# A nanobody against GTP cyclohydrolase 1 feedback regulatory protein

The starting design was a 126-residue nanobody (VHH) directed at metazoan GTP cyclohydrolase 1 feedback regulatory protein. How it sat on the target was uncertain, because the modelling gave it no reliable placement. All structures and binding effects described here were computed, and none was measured.

Target sequence: MPYVLISTQIRMETGPTIVGDEFSDLVLMAQLEADKRTVLGNNFSEYYVNEPPRVTLNKLERLGYRVVSMTGVGQTLVWCLHKE

Starting design: QVQLVESGGGLVQPGGSLRLSCAASGFEGFEDYDIVMGWFRQAPGQGLEAVAAIRLIFGTAYYADSVKGRFTISRDNSKNTLYLQMNSLRAEDTAVYYCAAYFYNAYDKYDNLEYWGQGTLVTVSS

Residues are numbered sequentially along each chain, without an antibody numbering scheme. Each mutant carried one substitution and was compared with the working design, meaning the best design up to that point.

## CDR3 positions 102 and 112

The first mutant had tryptophan in place of Asn112, a binder residue in CDR3 whose contacts were unknown. After this substitution, the binder was predicted to hold the target more loosely than the working design did. Trading a small amide for a large aromatic ring left the placement unresolved, so no contact explained the loss, and Asn112 stayed.

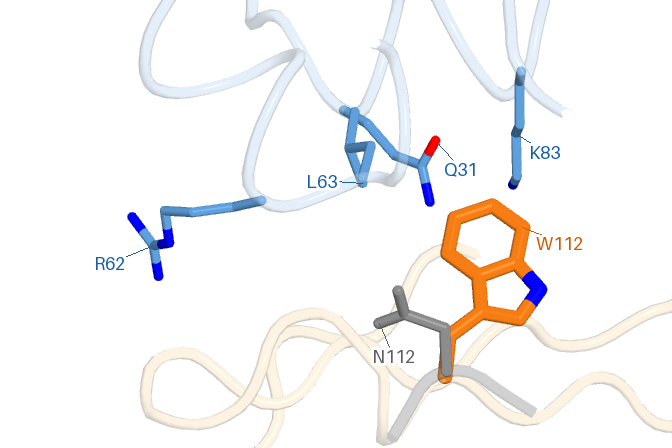
Tryptophan (orange) in place of binder Asn112 (gray), with target Gln31, Arg62, Leu63 and Lys83 in blue. Throughout, dashed lines are the polar contacts of just the one model drawn; a bond that most other predictions lack is treated as absent in the text.

Glutamine in place of binder Tyr102 changed another CDR3 residue with no assignable partners. Against the working design, it likely lost on predicted binding and was set aside. This mutant could not be placed reliably either. Glutamine can form hydrogen bonds but lacks tyrosine's broad ring, which may have mattered.

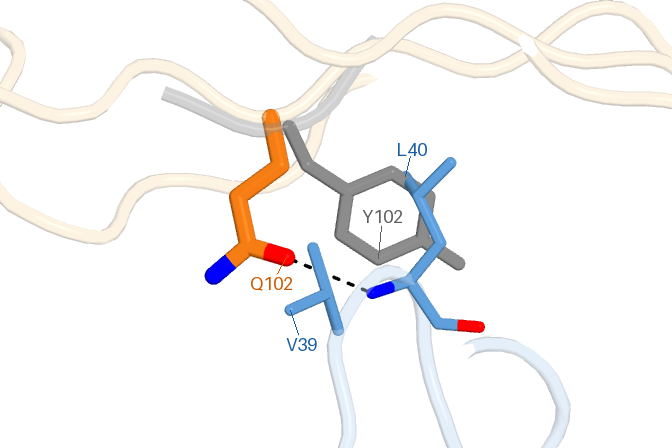
Glutamine in place of binder Tyr102, with the old binder laid onto the new pose and target Val39 and Leu40 shown.

Aspartate in place of binder Asn112, whose partners were still undefined, kept the side chain's shape and added a negative charge. Predicted binding by this mutant trailed that of the working design, and its position on the target remained uncertain. Asparagine was retained, having outperformed both a bulky replacement and a charged one for reasons the structures did not reveal.

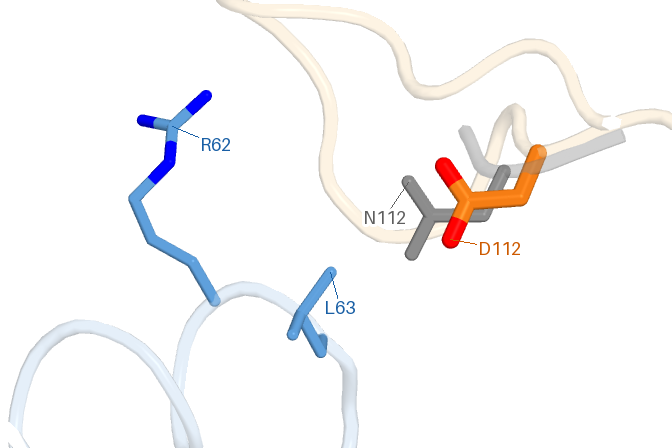
Aspartate in place of binder Asn112, with target Arg62 and Leu63.

Isoleucine in place of binder Tyr102 put a branched hydrocarbon at the other unmapped position. Following this substitution, the target was expected to be bound worse than by the working design. No dependable contacts emerged, and Tyr102 stayed. Since polar and aliphatic replacements both lost ground, tyrosine's ring or hydroxyl probably supplied something that neither could.

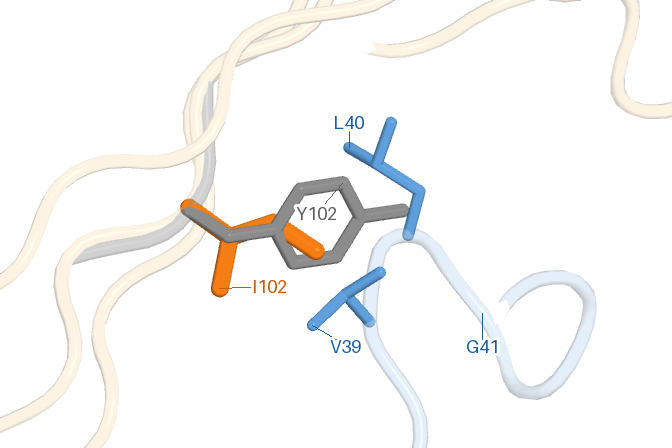
Isoleucine in place of binder Tyr102, with the old binder laid onto the new pose and target Val39, Leu40 and Gly41 shown.

## The CDR2 and CDR1 surface

Leucine in place of Ala53 enlarged a nonpolar residue in the binder's CDR2, again with no known contacts. With it, the binder was predicted to hold the target about as tightly as the working design did. The complex remained poorly defined. The extra bulk appeared tolerable but brought no benefit, so alanine was kept.

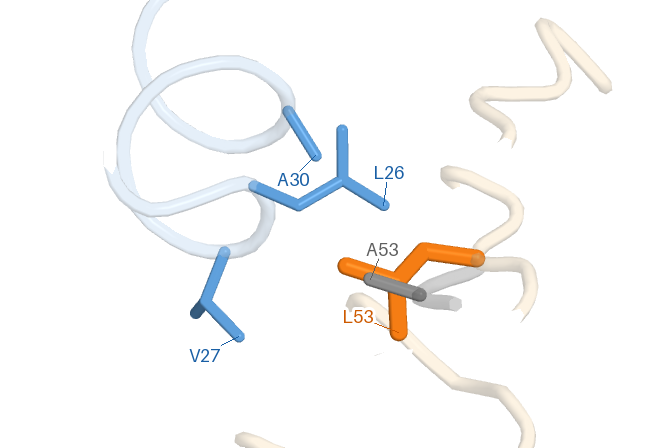
Leucine in place of binder Ala53, with target Leu26, Val27 and Ala30.

Leucine in place of binder Arg55 removed a long, positively charged CDR2 side chain whose partners could not be identified. Against the working design, this substitution likely won on predicted binding. The binder now took up a well-defined position, with Leu55 resting against target Glu33. Arginine might seem the natural partner for glutamate, but glutamate also has methylene groups, and a compact hydrophobic residue may have covered these without the cost of stripping water from arginine's charge. Leu55 was carried forward.

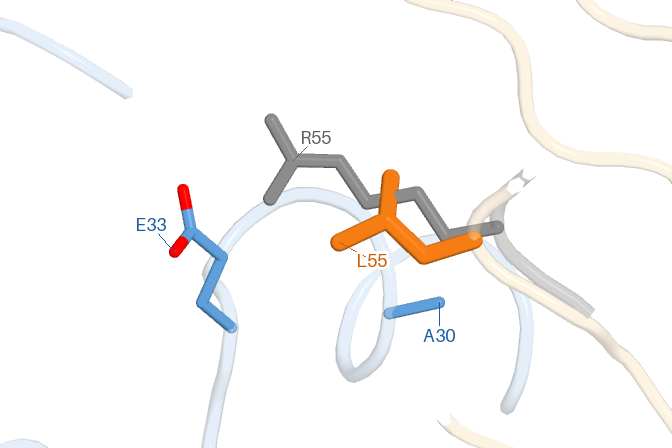
Leucine in place of binder Arg55, with target Ala30 and Glu33.

In the new working design, binder Ala53 lay against Leu26 on a target helix, and the next mutant had methionine in its place. Its computed binding resembled that of the working design. Met53 reached both Leu26 and Val27 of the target, while binder Val36 lost its contact with Val27. One contact seemed simply to have replaced another, and the substitution was not kept.

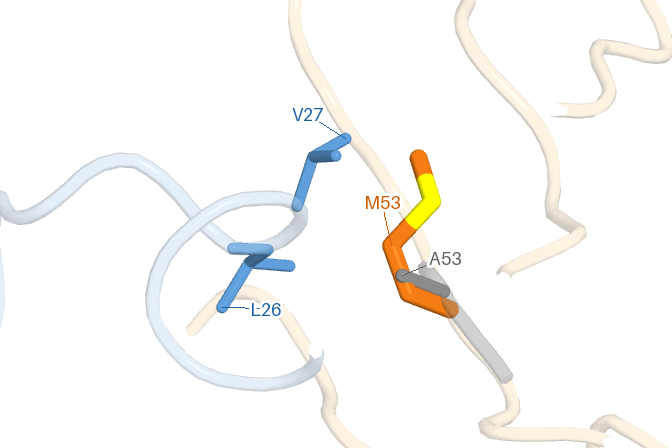
Methionine in place of binder Ala53, with target Leu26 and Val27.

Phenylalanine in place of binder Tyr62 removed a single hydroxyl from CDR2. The tyrosine had packed against target Met29, Ala30 and Tyr47 and formed a hydrogen bond to the backbone of target Ala34. Following the substitution, the target was expected to be bound far worse than by the working design. The binder no longer had a reliable placement even though the ring remained, which suggested that the hydroxyl's bond helped to anchor it. Tyr62 stayed.

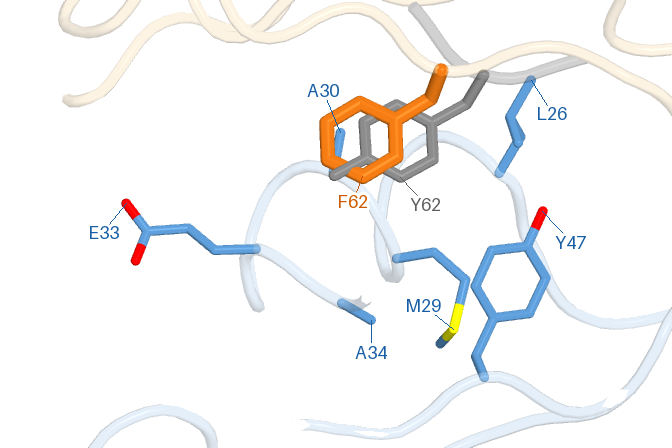
Phenylalanine in place of binder Tyr62, with target residues including Met29, Ala30, Ala34 and Tyr47.

Tryptophan in place of binder Tyr62 brought a larger ring to the same site among target Met29, Ala30, Ala34 and Tyr47. After this change, the modelled binder held the target far more loosely than the working design did. Its position became uncertain, and the mutant was dropped. Tryptophan can donate a hydrogen bond, but from a different place on a wider ring, so it probably could not reproduce tyrosine's link to the backbone either.

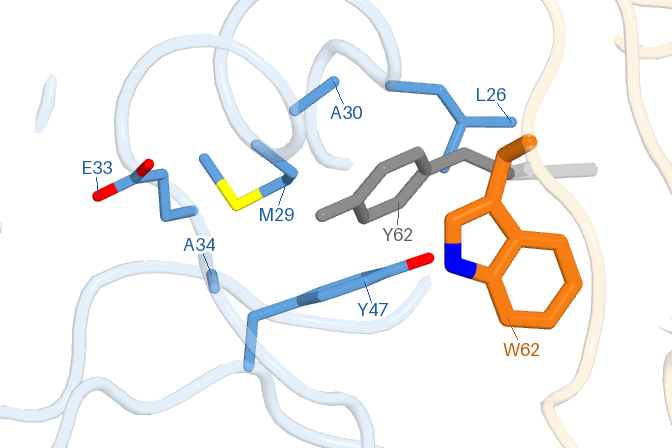
Tryptophan in place of binder Tyr62, with target residues including Met29, Ala30, Ala34 and Tyr47.

Methionine in place of binder Val36 lengthened a CDR1 side chain that had nestled against Val27, Ala30 and Gln31 of the target helix. Against the working design, it likely lost on predicted binding by a wide margin. No trustworthy arrangement of the complex remained. Valine apparently filled a shallow space where a longer chain would hold the helix away, and it was retained.

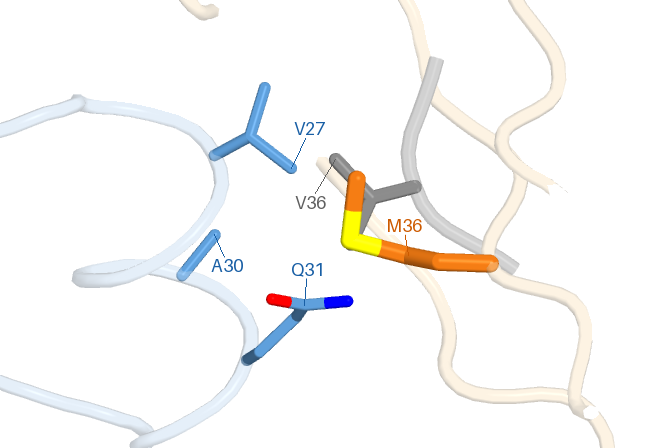
Methionine in place of binder Val36, with target Val27, Ala30 and Gln31.

## The middle of CDR3 and the helix-facing residues

Tyrosine in place of binder Asn105 altered a CDR3 residue that had made no persistent contact with the target. Predicted binding by this mutant far surpassed that of the working design. Tyr105 itself only grazed target Arg62. Elsewhere, binder Asn112 gained a hydrogen bond to the backbone of that arginine, and binder Tyr104 lost one to target Gln31. These contacts did not readily explain so large a gain, although the ring may have favored a loop shape better suited to the target. Tyr105 joined Leu55 in the working design.

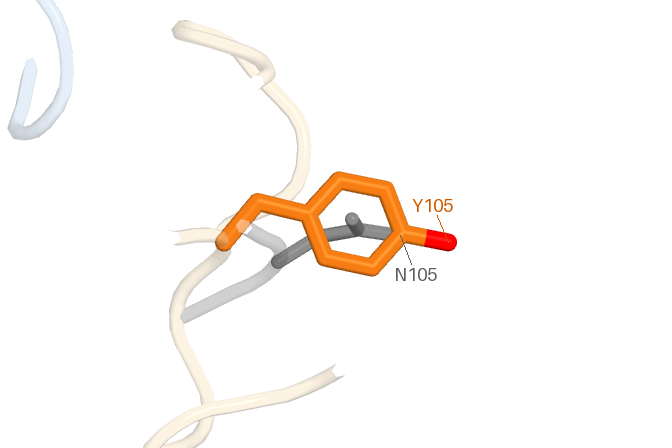
Tyrosine in place of binder Asn105, with no target residue close enough to be drawn.

Serine in place of binder Ala53 added a hydroxyl where the methyl group had met target Leu26. Following this substitution, the target was expected to be bound far worse than by the working design. The binder's placement became unreliable, and Ala53 stayed. Larger nonpolar residues had been tolerated here in earlier working designs, so polarity was the likelier problem: a leucine side chain offers a hydroxyl no hydrogen-bond partner.

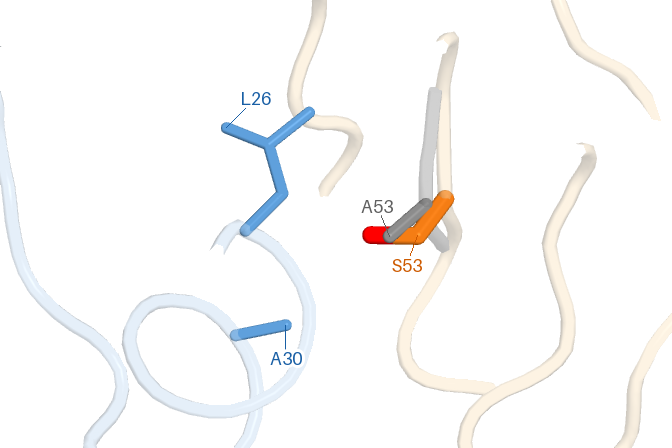
Serine in place of binder Ala53, laid onto the earlier design's pose, with target Leu26 and Ala30.

Proline in place of binder Val36 changed the residue facing target Val27, Ala30 and Gln31 with little change in size. With proline, the binder was predicted to hold the target far more loosely than the working design did. No contacts could be assigned, and the mutant was discarded. Proline restricts the backbone and lacks an amide hydrogen, so it may have distorted the end of CDR1 as well as losing valine's close fit.

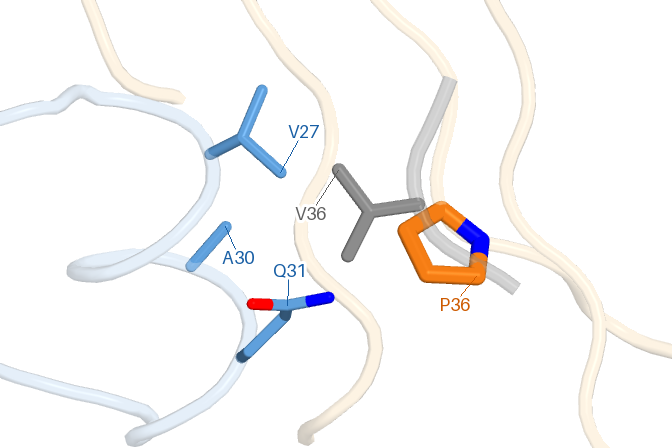
Proline in place of binder Val36, laid onto the earlier design's pose, with target Val27, Ala30 and Gln31.

Asparagine in place of binder Asp108 neutralized a CDR3 residue that had only brushed target Arg62. Against the working design, it likely tied on predicted binding. Asn108 made no lasting contact with the target, which suggested that the aspartate's charge had contributed little despite the nearby arginine. The working design kept Asp108.

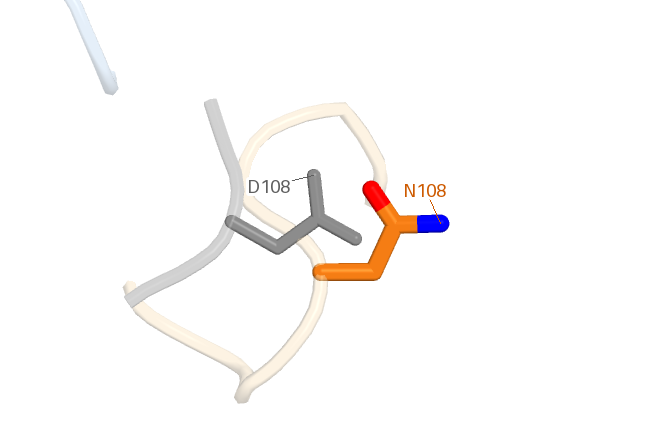
Asparagine in place of binder Asp108, with no target residue near enough to be shown.

Tyrosine in place of binder Ala53 put an aromatic ring at the contact with target Leu26. Computed binding by this mutant trailed far behind that of the working design. The complex lost its defined arrangement, and alanine again stayed. A rigid ring with a polar tip probably could not adapt to this close, nonpolar site as leucine or methionine could.

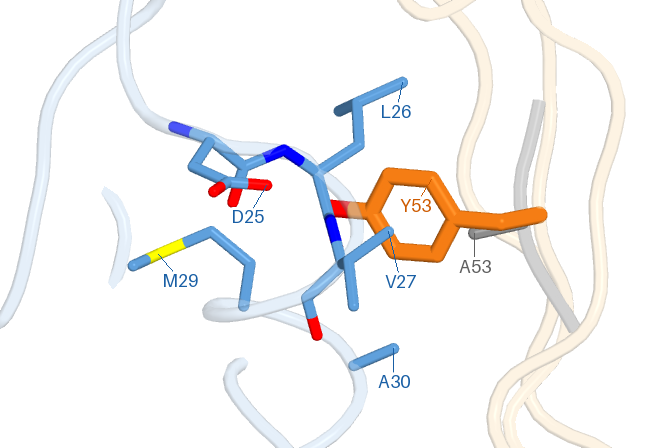
Tyrosine in place of binder Ala53, laid onto the earlier design's pose, with target Asp25, Leu26, Val27, Met29 and Ala30.

## Around target Arg62 and Glu33

Tyrosine in place of binder Ala106 enlarged a CDR3 residue whose backbone had formed a hydrogen bond to target Arg62. Following the substitution, the target was expected to be bound better than by the working design. Tyr106 lay against Lys59, Arg62 and Leu63 on a second target helix and hydrogen-bonded to the backbone of target Gln31 on the first. Its own backbone bond to Arg62 was gone, but the backbone of binder Asp108 now made one. The gain plausibly came from bridging the helices, with the ring covering leucine and the hydrocarbon stems of the basic residues. Tyr106 was carried forward.

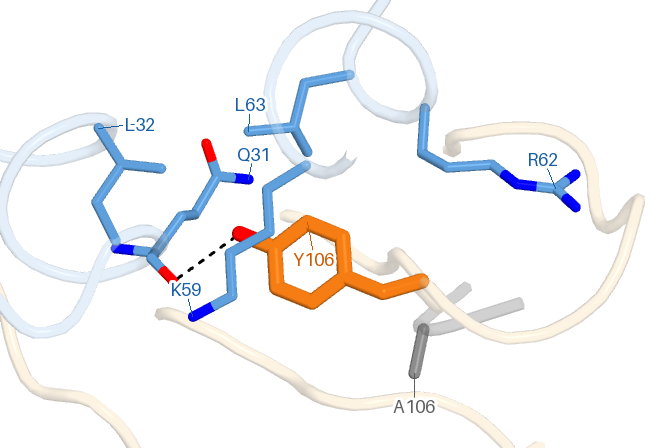
Tyrosine in place of binder Ala106, with target Gln31, Leu32, Lys59, Arg62 and Leu63.

Serine in place of binder Lys109 removed a positive charge from a CDR3 residue in glancing contact with target Arg62. After this change, the binder was predicted to hold the target about as tightly as the working design did. Ser109 touched Arg62 just as lightly, while binder Lys68 came close to the similarly charged target Lys36. Position 109 appeared to be peripheral, and the lysine was left in place.

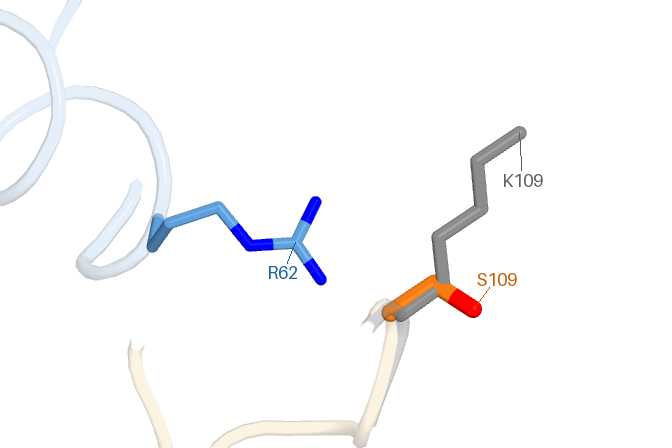
Serine in place of binder Lys109, with target Arg62.

Arginine in place of binder Leu55 restored the starting residue where leucine had rested on target Glu33. Against the working design, it likely lost heavily on predicted binding. The binder could no longer be placed with confidence, even with both added CDR3 tyrosines present. This supported the inference that the site favored compact nonpolar packing over a possible charge pair, and Leu55 stayed.

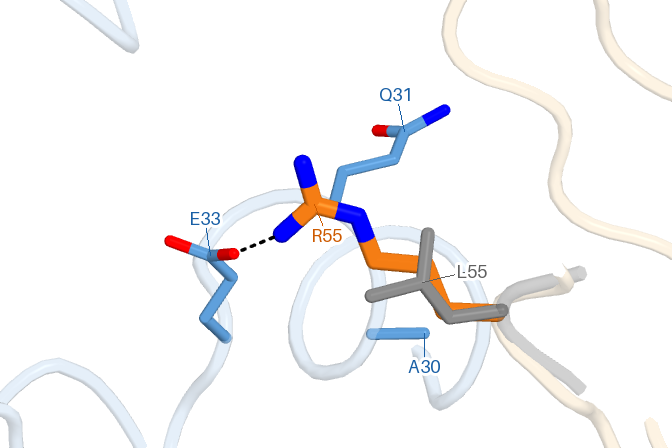
Arginine in place of binder Leu55, with target Ala30, Gln31 and Glu33.

## The whole interface

The best design overall had leucine in place of Arg55, tyrosine in place of Asn105 and tyrosine in place of Ala106. It was predicted to bind far better than the starting design, and its interface was modelled with confidence.

Final design: QVQLVESGGGLVQPGGSLRLSCAASGFEGFEDYDIVMGWFRQAPGQGLEAVAAILLIFGTAYYADSVKGRFTISRDNSKNTLYLQMNSLRAEDTAVYYCAAYFYYYYDKYDNLEYWGQGTLVTVSS

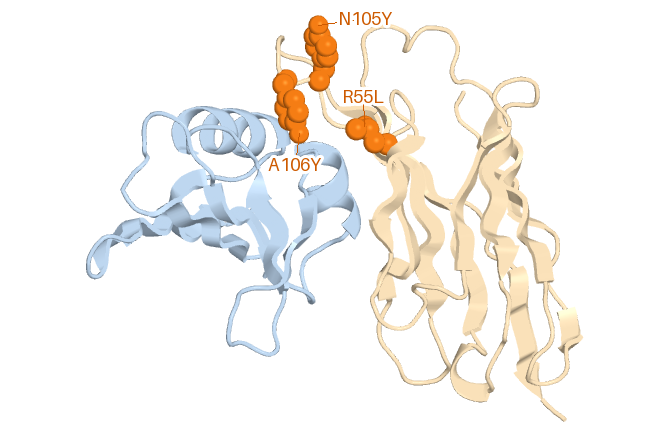
The final complex, with the target in pale blue, the binder in pale orange and the side chains that differ from the start as orange spheres.

The predictions favored close, largely nonpolar packing along the target helix from Leu26 to Gln31. Binder Val36 suited this surface better than methionine or proline. At binder position 53, alanine sufficed, leucine and methionine added nothing, and serine and tyrosine were costly. Binder Tyr102 lay against target Val27, although its advantage over glutamine and isoleucine was seen only in the starting design. The binder's framework residues Phe40 and Ala50 also met this helix but were never varied.

Around the end of that helix, the predictions favored leucine over arginine at binder position 55, facing target Glu33. They also favored tyrosine at binder position 62, where it combined ring packing with a bond to the backbone of target Ala34, and where neither phenylalanine nor tryptophan could stand in.

In CDR3, the favored residues were Tyr105, which probably acted indirectly, Tyr106, which spanned both target helices, and Asn112, which bonded to the backbone of target Arg62. Removing the charge at binder position 108 or 109 made little difference. Overall, the predictions favored snug hydrophobic contacts and tyrosines able to reach the target's backbone, and they argued against hydroxyl groups at binder position 53 or choosing a residue for its opposite charge alone.